Researcher: What is the target, and where does the binder sit?

Modeller: It is arsenate reductase from Pseudomonadota. The binder, a nanobody, sits against a largely helical surface and a neighbouring loop. All structures and binding outcomes here are computed predictions, not measurements.

Researcher: The target sequence is: MLTIYHNPRCSKSRETLALTEAFAAQHGLELNVVDYQKTPLNRQQLAELHQVLQSEGAVSVTAMVRDNEDEFSALQLSNANDAQLLDALASHPKLLQRPIVRFNQRAAIGRPPELVKAILVAP

The starting nanobody is: QLQLQESGPGLVKPSETLSLTCTVSGGSISNEDDAWSWIRQPPGKGLEWIGHIFAGGFEIYNPSLENRVTISVDTSKNQFSLKLSSVTAADTAVYYCARIHYSEKTYKRTLYRGQGTLVTVSS

The two are predicted to dock like this:
């Protein structure tokens, strides 16, 4: 199953979507495009996504959080632990770093977009 | 009313490089909400995308062609180009340049295609 957590206003998300669509078309895969601000992940889903993101090496929960959003400062997240960050992501979907691509049990953050190539490997 | 015009040789010999230019008029090639694309349609077959180039310079190619294809942009001439090396008869097709426009307001993306130019690969 191939999923991208996407923001259509974000250039990196648009670029990563194009890369992911090319992979899906090449291999006859369905691509699930999720607007994560309209269809937010819950706390359990975020924890699972963090676990899958570590398939390519250690990834902190801070890497999943956008630190340039007003909510980041308002919630005083600069010293938050992982549990607090996951709670904040669940309550404030706008904080989620994007794009994120998941393919089966592997995931990557597409910043820059080409990083997702490591998980887009033929089945 | 942005317009796209393909130009280049209609006949290319096997093993040589196919080279096409797309001239953009009525709008800027540097618009951040646009990506620029090459697409082809072999005789009697469906459309096959070749690649995209985004305003920031991010390039993505169809994996089946990526070892032979380069897309580049000349902002001073408001043009983007296609080079496809080591051509064979299988590369005979109508080649289209295209604009992909991303709308922030509607979350739509729209493809605008040029008229197309036939390129025949033949001795």
């Amino acid at each position: 199953m191939l999923t991208i957590y996407h923001n259509p206003r974000c250039s990196k998300s648009r670029e990563t979507l194009a890369l992911t669509e090319a992979f899906a078309a090449q291999h006859g895969l369905e691509l699930n495009v999720v607007d994560y601000q309209k269809t937010p992940l819950n706390r359990q889903q975020l924890a699972e996504l963090h676990q899958v993101l570590q398939s390519e090496g250690a990834v902190s929960v801070t890497a999943m959080v956008r630190d340039n959003e007003d909510e980041f400062s308002a919630l005083q997240l600069s010293n938050a632990n992982d549990a607090q960050l996951l709670d904040a992501l669940a309550s404030h979907p706008k904080l989620l770093q994007r794009p994120i691509v998941r393919f089966n049990q592997r995931a990557a953050i597409g910043r820059p977009p080409e990083l997702v190539k490591a998980i887009l490997v033929a089945p | 009313q942005l317009q796209l015009q393909e130009s280049g040789p209609g006949l290319v010999k096997p093993s040589e490089t196919l080279s096409l230019t797309c001239t953009v008029s009525g709008g800027s090639i540097s618009n951040e909400d646009d990506a620029w694309s090459w697409i082809r349609q072999p005789p009697g077959k469906g459309l096959e995308w070749i690649g995209h180039i985004f305003a920031g310079g991010f390039e993505i190619y169809n994996p089946s062609l990526e070892n032979r294809v380069t897309i580049s942009v000349d902002t001073s001439k408001n043009q983007f180009s296609l080079k496809l090396s080591s051509v064979t008869a299988a590369d005979t097709a109508v080649y289209y340049c295209a604009r992909i426009h991303y709308s922030e307001k509607t979350y739509k993306r729209t493809l605008y295609r040029g008229q197309g130019t036939l390129v025949t690969v033949s001795s």

With each chain numbered sequentially, rather than by an antibody scheme, what touches what?

Modeller: The binder's CDR2 residues Phe54, Phe58 and Ile60 cover target Arg14, Glu15, Ala18, Leu19 and Pro113. Binder Asp33 and Arg109 form salt bridges with target Arg14 and Glu21, respectively. CDR3 also reaches target Pro8, Arg9, Arg14 and Lys38.

Researcher: Would you expect D33Y to help this binder engage the target?

Modeller: Yes, it should help greatly. In CDR1, Tyr33 trades the aspartate's salt bridge for packing against target Arg9 and Arg14, while binder Glu32 takes over the bridge to Arg14. A few contacts elsewhere disappear, but an aromatic ring beside two arginines, with charge pairing preserved, probably outweighs them. This becomes the working design.

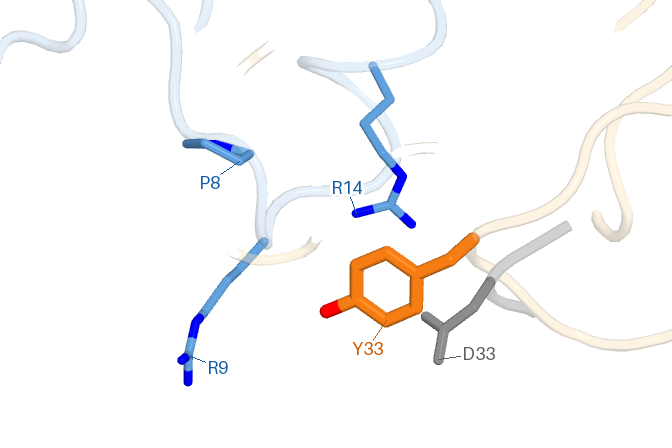
D33Y is shown near target Pro8, Arg9 and Arg14, with the old side chain gray, the new one orange and target residues blue. Here and below, any dashes link polar atoms that lie close in one sampled model; the text goes by what most predictions agree on, which may be fewer bonds.

Researcher: Does binding get worse or better with F58R/E104G/T106I?

Modeller: Far worse, the prediction says, with no reliable placement of the binder. Its Phe58 normally rests against target Glu15, Leu19, Pro113 and Glu114, whereas the two CDR3 residues only graze the target. Losing the ring is a plausible cause, though these changes are not separated.

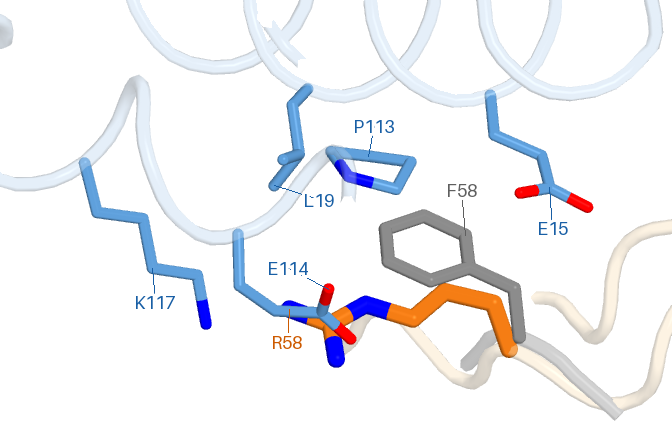
F58R is overlaid on the earlier design's pose, near target Glu15, Leu19, Pro113 and Glu114.

Researcher: Does K105E show enhanced affinity over the working design?

Modeller: No, predicted affinity is comparable. This CDR3 position keeps its backbone hydrogen bond to target Lys38 and adds a salt bridge with target Arg9. The cost of drawing charges out of water may cancel the gain. The working design stays as it is.

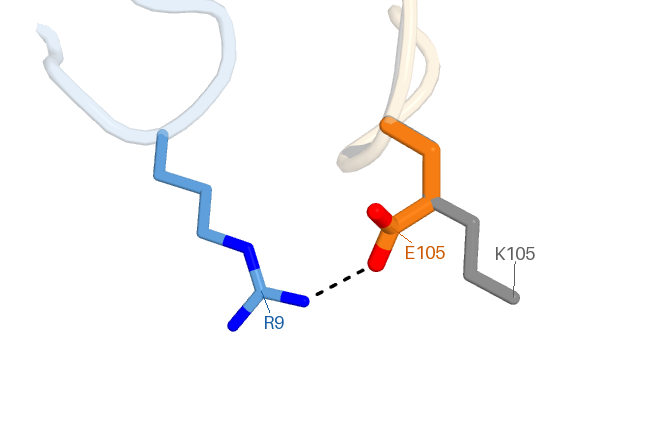
K105E is shown beside target Arg9.

Researcher: How does Y33Q/F58E/Y107T change binding?

Modeller: It is predicted to erode binding severely. Binder Glu58 puts a negative charge near target Glu15 and Glu114 and loses most of the ring's packing. Binder Gln33 hydrogen-bonds to target Arg14 but leaves Arg9, and the binder's Glu32 bridge disappears. Binder Thr107 adds contact with target Asp35. Repulsion probably contributes, but no single change can be blamed.

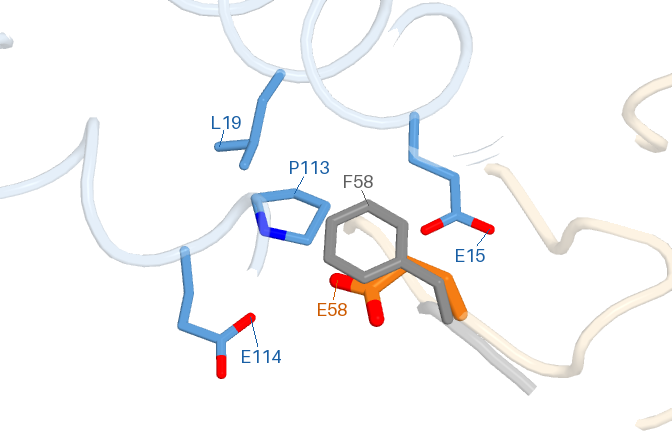
F58E is shown among target Glu15, Leu19, Pro113 and Glu114.

Researcher: Is the interaction likely to be reinforced by F58H?

Modeller: No, it is expected to be badly undermined. Binder His58 keeps most of the phenylalanine's neighbours and even hydrogen-bonds to target Glu114, but loses target Leu19. This suggests that hydrophobic coverage matters more here than an extra polar bond, consistent with the designs carrying arginine or glutamate.

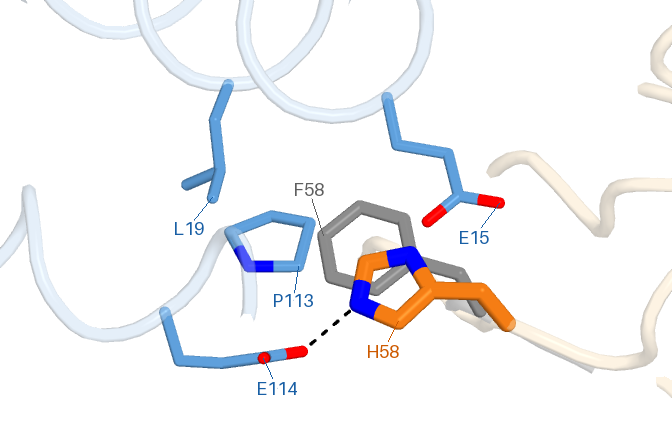
F58H is shown among target Glu15, Leu19, Pro113 and Glu114.

Researcher: Would you expect F54E/Y102G/E104Q to help engagement?

Modeller: No, it should hinder it greatly. Binder Glu54 keeps target Ala18 but loses the ring's contact with Glu15, and binder Gly102 has no side chain to lay against target Arg14. Binder Gln104 gains packing with target Arg9. Removing two aromatic rings probably costs too much, though their shares are unresolved.

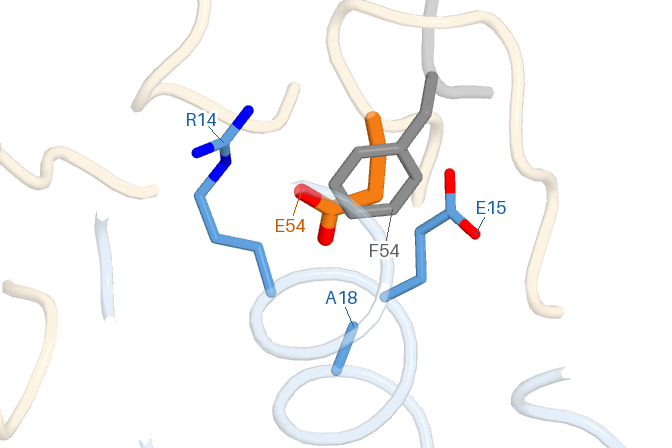
F54E is shown near target Arg14, Glu15 and Ala18.

Researcher: Is binding worse or better with G56S/E59T/K105E?

Modeller: Better, by the prediction. In CDR2, Ser56 makes a hydrogen bond to target Glu15 that glycine lacks, while position 59 has no stable contact either way. Binder Glu105 keeps the backbone bond to target Lys38, and binder Tyr102 gains target Leu17. Since K105E alone is neutral, the serine is a plausible contributor, but it is not isolated. All three changes enter the working design.

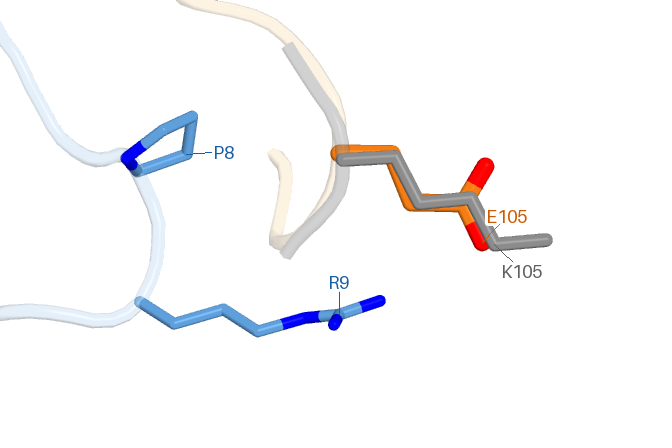
K105E is shown near target Pro8 and Arg9.

Researcher: Does E105F enhance affinity over that design?

Modeller: No, computed affinity is comparable. The bond from binder position 105 to target Lys38 uses the backbone, which may explain why lysine, glutamate and phenylalanine all serve. Glutamate stays.

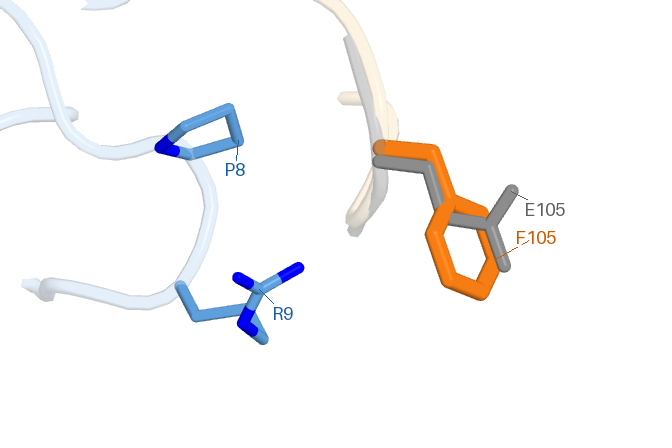
E105F is shown near target Pro8 and Arg9.

Researcher: What does E104K do to binding?

Modeller: It leaves predicted binding as is. This CDR3 position keeps its backbone hydrogen bond to target Arg9 despite the charge reversal, so its side chain seems to matter little. Binder Tyr102 loses target Leu17 without evident cost. The change is not kept.

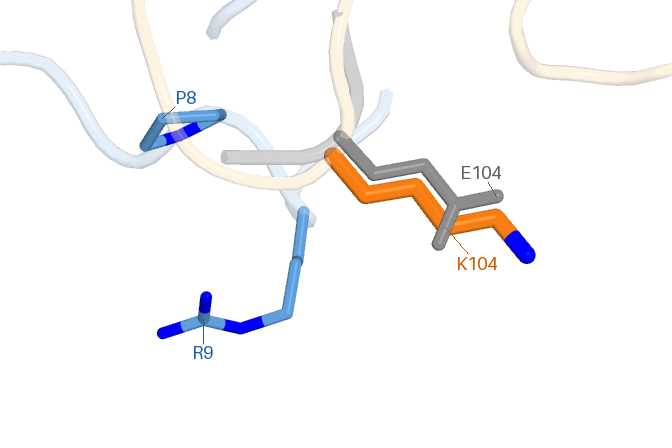
E104K is shown near target Pro8 and Arg9.

Researcher: Is Y107V likely to reinforce the interaction?

Modeller: Yes, the modelled interaction is stronger. In CDR3, tyrosine contacts target Val33, whereas valine meets both Val33 and Asp35. Binder Arg109 also shifts its packing from target Glu21 to Leu17, keeping its salt bridge. A compact, branched side chain may fit this target strand more closely. Val107 joins the working design.

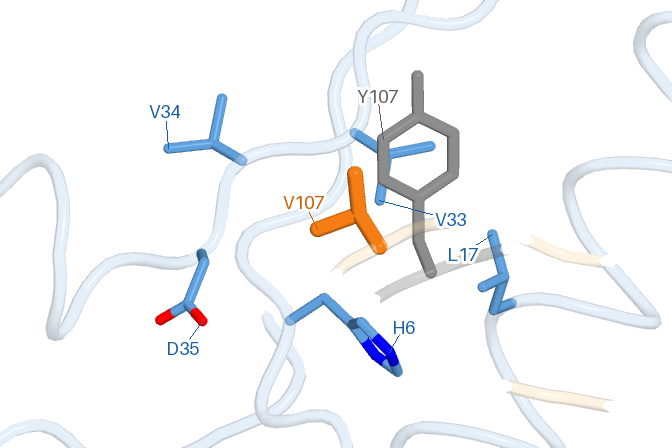
Y107V is shown near target His6, Leu17, Val33, Val34 and Asp35.

Researcher: Would you expect Y102W to help?

Modeller: No, it should hinder engagement greatly. In CDR3, tryptophan keeps target Arg14 but exchanges Leu17 for Ala18, and binder Arg109 loses target Leu17 too. The larger ring may disturb the local fit, despite contacts gained elsewhere.

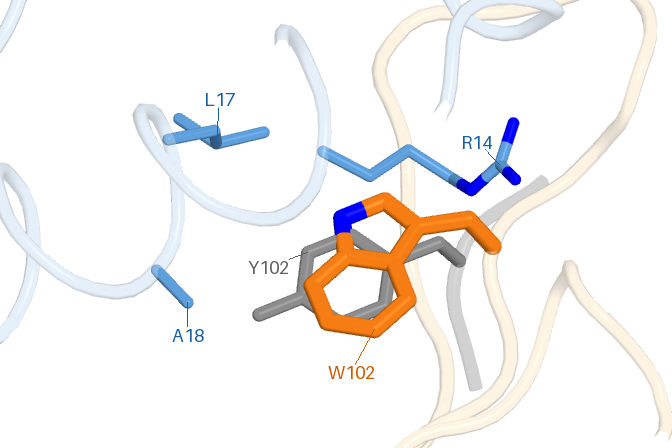
Y102W is shown near target Arg14, Leu17 and Ala18.

Researcher: Does binding get worse or better with Y102A?

Modeller: Far worse, as modelled. Binder Ala102 only brushes target Arg14 and no longer reaches Leu17. With both larger and smaller replacements faring poorly, tyrosine appears well sized for this spot.

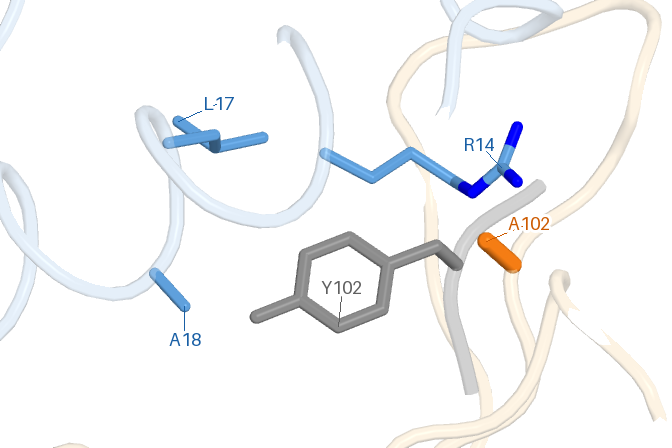
Y102A is shown near target Arg14, Leu17 and Ala18.

Researcher: Does F54H/V107H/R109V show enhanced affinity?

Modeller: No, predicted affinity is sharply diminished, and the binder's placement becomes uncertain. The replaced residues supply packing on the target's helix and strand, plus the salt bridge to target Glu21. Disturbing all three may remove too much support, but their effects cannot be told apart.

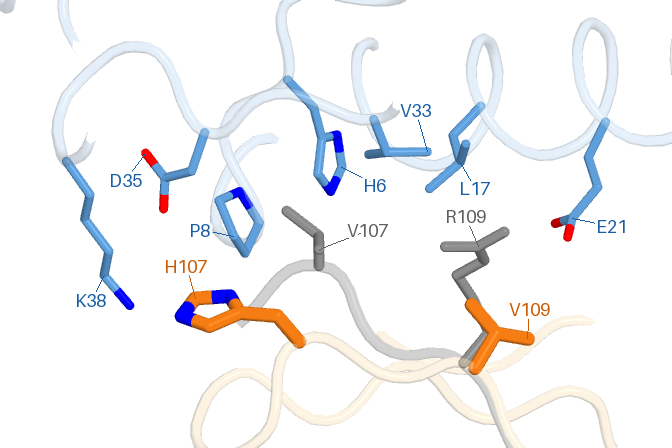
V107H/R109V is overlaid on the earlier design's pose, near target Leu17, Glu21, Val33 and Asp35.

Researcher: How does E104K change binding now that the binder carries Val107?

Modeller: Predicted binding is again about the same. This time binder Lys104 loses the backbone bond to target Arg9 and only skims Pro8 and Arg9, while binder Tyr33 also loses that arginine. The contacts do not explain why this costs nothing. The binder keeps Glu104.

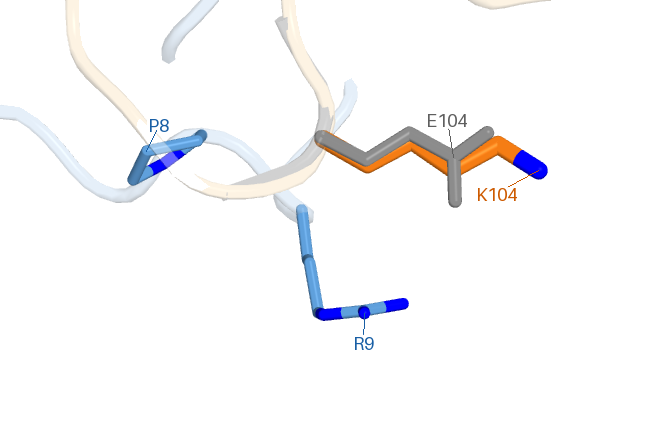
E104K is shown beside target Pro8 and Arg9.

Researcher: Is the interaction likely to be reinforced by A55V/I60V/S103D?

Modeller: No, it is expected to stay as is. Binder Val60 covers target Ala18 and Leu19 as isoleucine does, so the shorter hydrophobic side chain seems sufficient. Binder position 55 still lacks a stable contact, and 103 still only grazes target Pro8. None is carried forward.

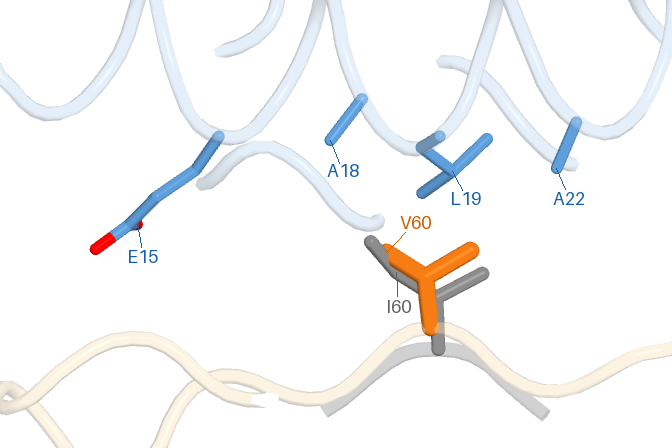
I60V is shown near target Glu15, Ala18, Leu19 and Ala22.

Researcher: Which design ranks best overall?

Modeller: The one carrying D33Y/G56S/E59T/K105E/Y107V, predicted to bind far better than the start, with a confidently modelled interface. Its sequence is: QLQLQESGPGLVKPSETLSLTCTVSGGSISNEYDAWSWIRQPPGKGLEWIGHIFASGFTIYNPSLENRVTISVDTSKNQFSLKLSSVTAADTAVYYCARIHYSEETVKRTLYRGQGTLVTVSS

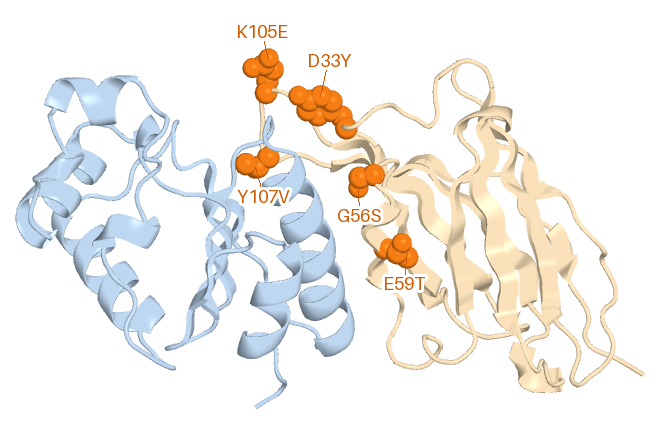
The final complex is shown with the target pale blue, the binder pale orange and side chains that differ from the start as orange spheres.

Researcher: What does this target want from a binder?

Modeller: The predictions favor well-fitted aromatic rings: binder Tyr33 against target Arg9 and Arg14, binder Phe58 over target Leu19 and Pro113, and binder Tyr102 against target Arg14 and Leu17. At binder position 107, facing the target strand, they prefer compact valine to tyrosine.

Binder Phe54, the Ser56 hydrogen bond, an aliphatic residue at 60 and the salt bridges from Glu32 and Arg109 also belong to the favored interface, though none is tested alone. Binder positions 104 and 105 tolerate either charge.

The predictions argue against polar or charged replacements at binder position 58, a much smaller or larger side chain at 102, and replacing several packing residues at once.